The starting design is a 76-residue minibinder that lays its first and third helices against a mostly helical site on a DUF768 domain-containing protein from Bradyrhizobium.

Target: MKLASDWERGLVIQFATWFIKQHDLKLEDQSTPALAAEFAAEMCEQVDCAINVEAPSREEVERWVREEISDLQMEEWDQLGRPL

Starting design: SSIREKIEMALEFSRNQAAALPPGMSPETRRIVEESIDEIQRRLDAGLRRPDLFSEEAVAEALRDIASTQRAIEND

Backbone model:
């Protein structure tokens, strides 16, 4: 996990961000981090299983997703005009 | 998520990668990276046309190839 964490964290954030945008979830909603993290964790487990890599723990995935959401709230979502 | 949805996510990730290529890449690295992106997108596009022929493993391999391409970009 720690040895491959840079690309795993990037993948987690891509899945979580995709989920948030696809379902039009609001960053300020209390349910958003847990829902996005659950999706990202399930996706990473599937990807890592298919290539025989240990997936990050669900706790670590949720931590990464919550950190990303906090960062994005500070940057103001409605100023992001670029595709993700 | 259905296999189709996973293919669409991978395509979106690959398109974002292609749109964010650094302007200062060496010409040789740019060519290699663009060829990799094209191959990944062709594979994923074929999967959209025939999801019954595209497995969970094929999605994982495409995502791994996107990550490997990103490392090549960053190592330039």

Every structure and outcome here comes from prediction, not from experiment. On the binder's first helix, M9 nestles among the target's F15, W18, F39 and M43, with K6, E12 and F13 making contacts on either side. On its third helix, A60, R64 and A67 meet the target's V47, I51 and W7, respectively.

## Trial 1: Position 6

We begin with K to V at position 6. The lysine lies against the target's M43 and hydrogen-bonds to Q46. The edit is computed to be strongly unfavorable. The model can no longer place the binder reliably, perhaps because valine has neither lysine's reach nor its polar tip.

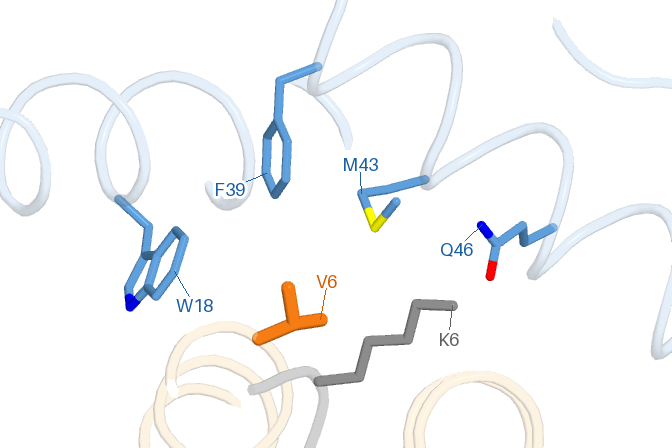
K to V at position 6 near the target's W18, F39, M43 and Q46, with the old side chain gray, the new one orange and target residues blue. Dashes in these pictures mark polar contacts in a single prediction; the description keeps to bonds found in a majority of the models.

## Trial 2: Position 69

Next is T to I at position 69, a third-helix residue with no consistent target contact. The variant ranks lower. Its placement becomes uncertain, which the contacts do not explain.

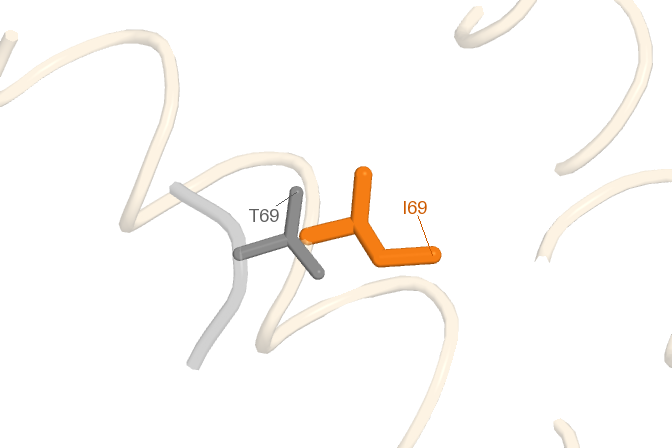
T to I at position 69, with no target residue close enough to draw.

## Trial 3: Position 63

The edit L to E at position 63 replaces a leucine that grazes the target's L11, F15 and V47. This ranks far lower. No dependable binding arrangement emerges, probably because a charge is costly beside such nonpolar side chains.

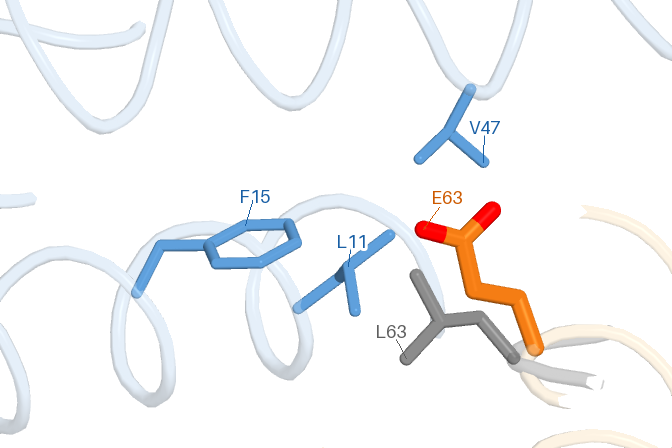
L to E at position 63, overlaid on the earlier pose, with the target's L11, F15 and V47.

## Trial 4: Position 3

Now take I to V at position 3, where the first-helix isoleucine makes no lasting contact with the target. The edit is computed to be favorable, and we carry it forward. Valine also stays clear of the target, but the binder's L63 now rests against the target's L11. Any benefit is presumably indirect.

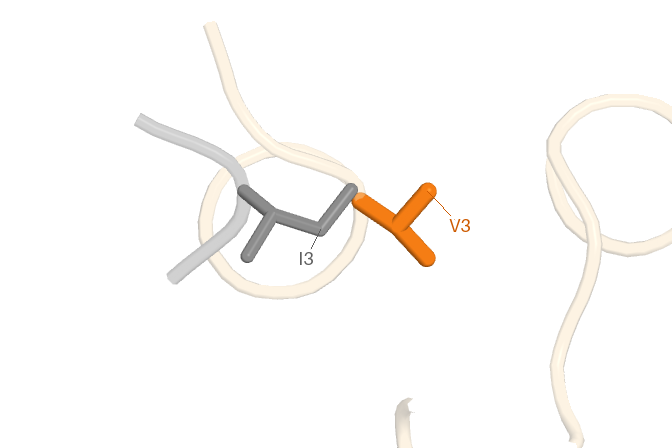
I to V at position 3, with no target residue near enough to show.

## Trial 5: Position 63

With V3 in place, we try L to F at position 63. The leucine sits against the target's L11, F15 and V47. The result ranks lower than the best design so far. The ring keeps those partners, but the binder shifts: its E12 loses bonds to the target's W18 and K21, and its F13 leaves F15 for G10 and L11. In this setting, the extra bulk seems to displace the first helix.

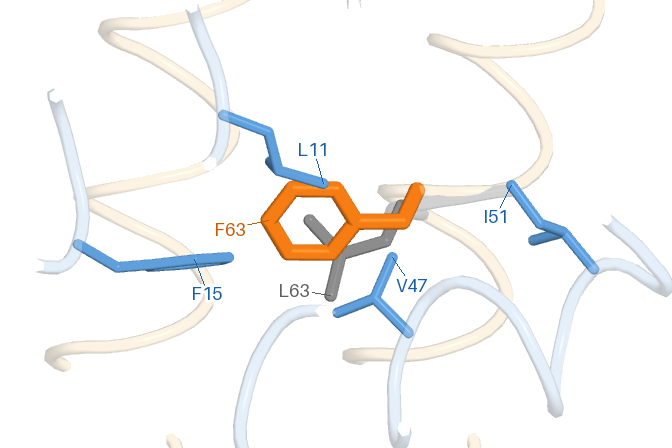
L to F at position 63, with the old binder overlaid on the new pose, beside the target's L11, F15, V47 and I51.

## Trial 6: Position 23

The edit P to E at position 23 changes a loop residue with no regular target contact. It is computed to be highly unfavorable. Glutamate makes no steady contact either, yet the binder moves, losing its hold on the target's Q46, V47 and L11. Proline's rigidity may help position the helices.

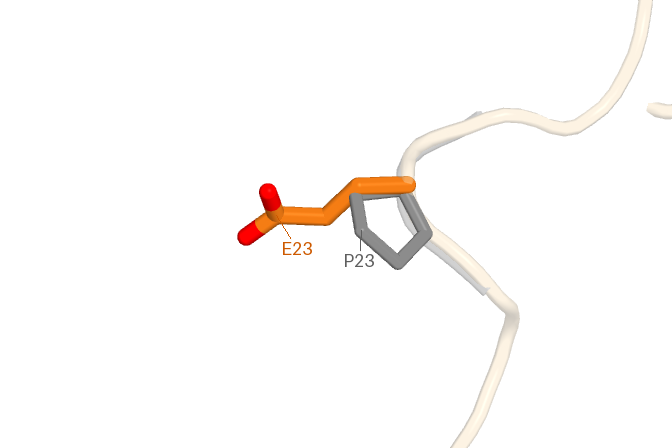
P to E at position 23, with the old binder overlaid on the new pose and no target residue in range.

## Trial 7: Position 63

Here the edit is L to M at position 63, where leucine touches the target's L11, F15 and V47. The design ranks much lower. In a shifted pose, methionine meets M43, Q46 and V47 instead, and the binder's K6 loses its hydrogen bond to Q46. Being nonpolar is apparently not enough here, and shape matters too.

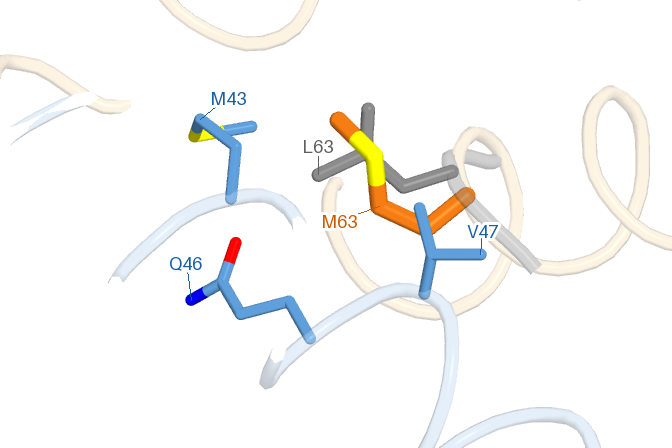
L to M at position 63, with the old binder overlaid on the new pose, near the target's M43, Q46 and V47.

## Trial 8: Position 13

Consider F to I at position 13, whose ring leans on the target's Q14, F15 and W18. The edit is computed to be strongly favorable, and joins V3 in the best design so far. Isoleucine keeps Q14 and F15 as the binder resettles. The binder's E5 gains contact with W18 and a hydrogen bond to Q22, and its N16 bonds to Q14, although K6, A60 and L63 give up contacts. A smaller side chain probably lets the first helix seat better.

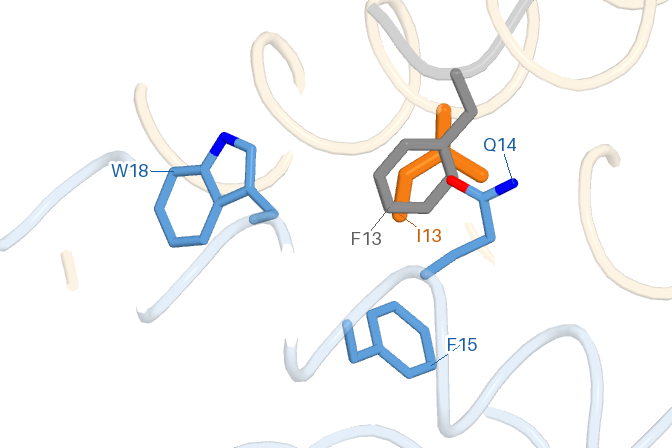
F to I at position 13, with the target's Q14, F15 and W18.

## Trial 9: Position 12

With E to R at position 12, we replace a glutamate that forms a salt bridge with the target's K21. The ranking is about unchanged, so glutamate stays. Arginine lies along the target's W18, and the binder's K6 regains its bond to Q46, possibly offsetting the lost bridge.

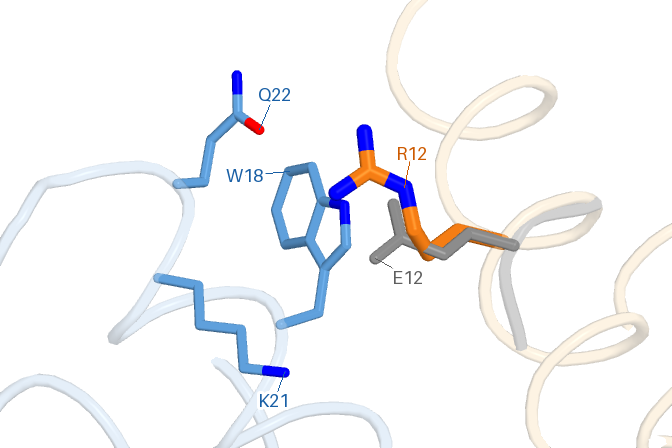
E to R at position 12, near the target's W18, K21 and Q22.

## Trial 10: Position 12

The edit E to Q at position 12 takes the charge off that same partner of the target's K21. This is computed to be roughly neutral and is not kept. Glutamine finds no stable contact, which suggests the salt bridge contributes little.

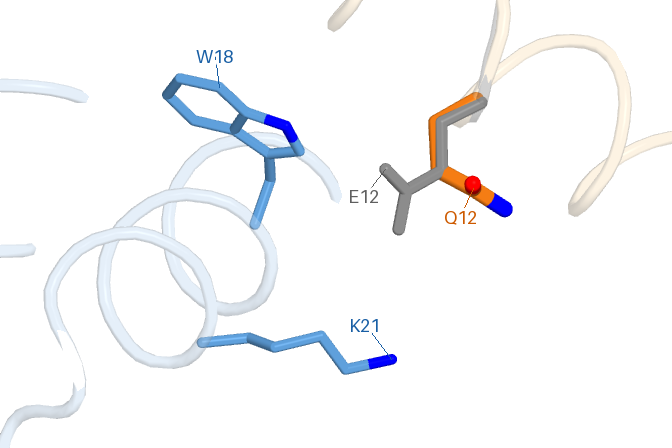
E to Q at position 12, beside the target's W18 and K21.

## Trial 11: Position 66

On the third helix we try I to V at position 66, where isoleucine presses against the target's L11 and F15. The edit is computed to be unfavorable. Valine only brushes L11, and is likely too short to cover this nonpolar patch.

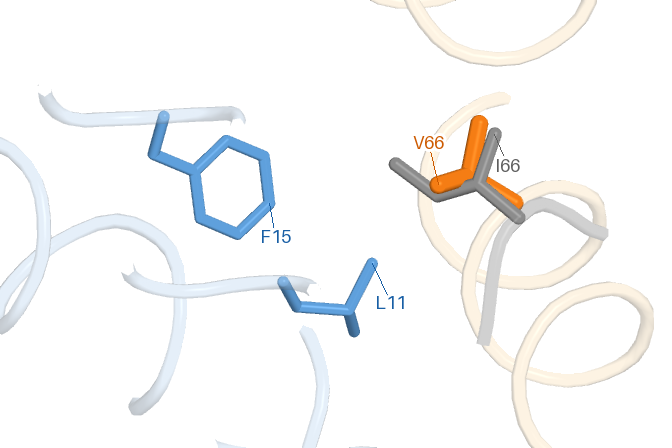
I to V at position 66, with the target's L11 and F15.

## Trial 12: Position 67

Then comes A to Y at position 67. The alanine lightly touches the target's W7, L11, V47 and I51. This variant ranks lower. Tyrosine settles against W7, but the binder shifts, its R64 losing a hydrogen bond to the backbone of A50 and its I66 leaving L11. There is probably too little room for the ring.

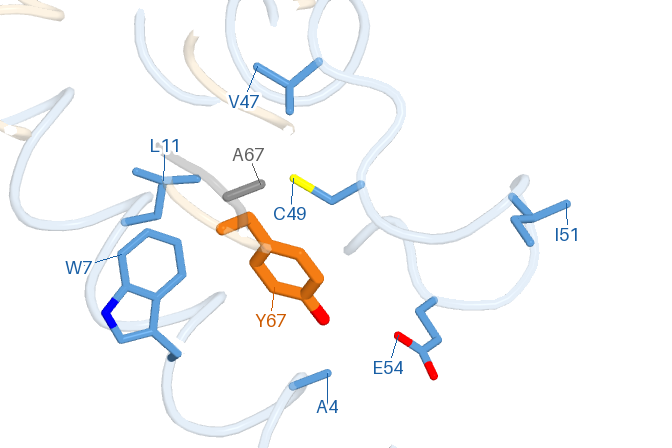
A to Y at position 67, among the target's A4, W7, L11, V47, C49, I51 and E54.

## Trial 13: Position 5

The edit E to S at position 5 replaces a residue that touches the target's W18 and hydrogen-bonds to Q22. It ranks about level with the best design so far, which we retain. Serine holds neither contact, but the binder's E12 now meets W18, perhaps compensating.

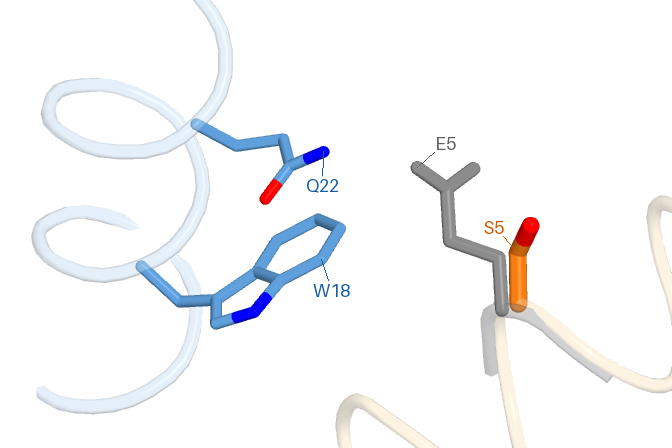
E to S at position 5, near the target's W18 and Q22.

## Trial 14: Position 66

Next, I to M at position 66 changes the isoleucine resting on the target's L11 and F15. The outcome is computed to be unfavorable. Methionine merely skims W7, and the binder's R64 and Q70 lose contact with I51 and G10. Like valine, it seems unable to match isoleucine's fit.

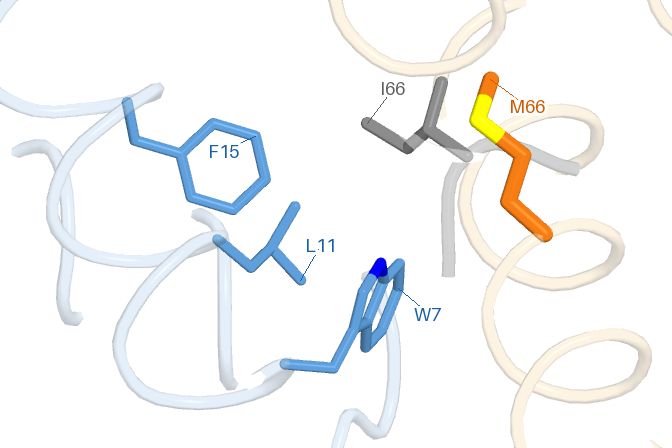
I to M at position 66, with the target's W7, L11 and F15.

## Trial 15: Position 13

We turn to I to Y at position 13, where isoleucine contacts the target's Q14 and F15. The design ranks far lower. The model is unsure where the binder sits. Since phenylalanine also trails isoleucine, an aromatic ring is likely too bulky here.

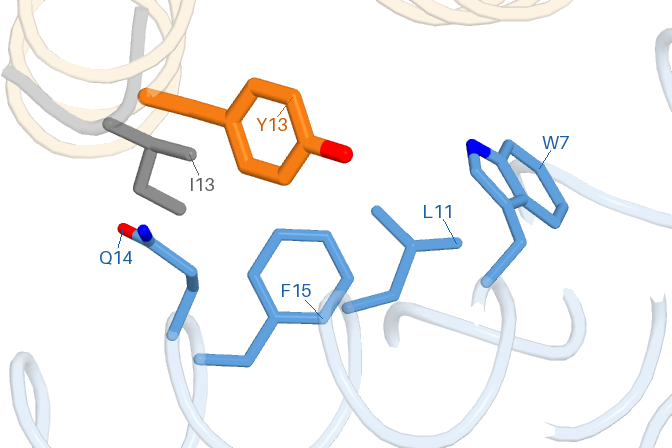
I to Y at position 13, near the target's W7, L11, Q14 and F15.

## Trial 16: Position 70

With Q to L at position 70, we replace a glutamine lying across the target's W7, G10 and L11. The edit is computed to be very unfavorable. Leucine makes only glancing contact with W7 and L11, and the binder's L63, R64 and I66 lose interactions too. Its earlier branching may suit this surface less well than glutamine's slender chain.

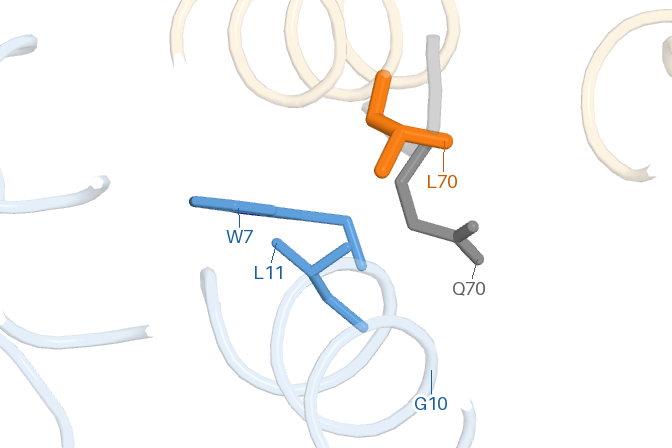
Q to L at position 70, with the target's W7, G10 and L11.

## Trial 17: Position 63

We revisit L to F at position 63, now with I13 in the binder. The leucine here touches the target's F15, Q46 and V47. The variant ranks higher, and the edit is kept. Phenylalanine holds those partners and adds M43. The binder's K6 bonds to Q46 again, E12 meets W18 and R64 rests on A50, while E5 and N16 lose contacts. Only position 13 differs from the earlier attempt, so the pose adopted with isoleucine probably makes room for this ring.

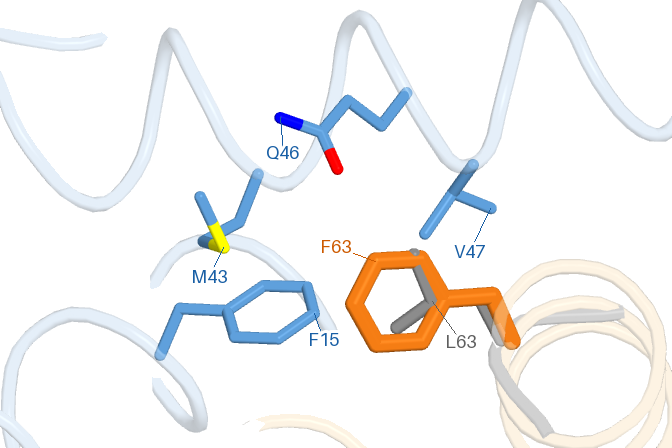
L to F at position 63, with the target's F15, M43, Q46 and V47.

## What this target wants

The best design overall carries I to V at position 3, F to I at position 13 and L to F at position 63. It ranks far higher than the start, with a confidently predicted interface.

Final design: SSVREKIEMALEISRNQAAALPPGMSPETRRIVEESIDEIQRRLDAGLRRPDLFSEEAVAEAFRDIASTQRAIEND

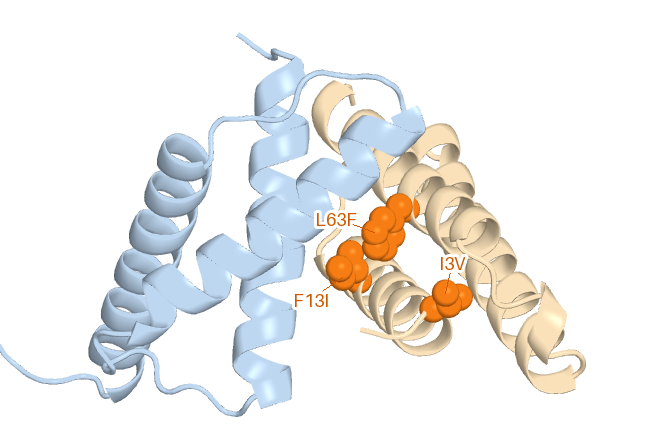
The final complex, with the target pale blue, the binder pale orange and the changed side chains as orange spheres.

The predictions favor a closely fitted nonpolar core around the target's F15. The binder supplies M9, never edited here, along with isoleucine at 13, isoleucine at 66 and phenylalanine at 63, the last helping only once position 13 is smaller. Around that core, they favor K6 reaching the target's Q46, a small residue at 67, and Q70 against W7 and G10. The binder's R64 also bonds to the backbone of A50, and its E74 pairs with K2, though neither was varied.

Positions 5 and 12 tolerate the polar replacements tried. Away from the target, the predictions prefer V3, P23 and T69. They argue against aromatic rings at 13 or 67, glutamate or methionine at 63, valine or methionine at 66, valine at 6 and leucine at 70.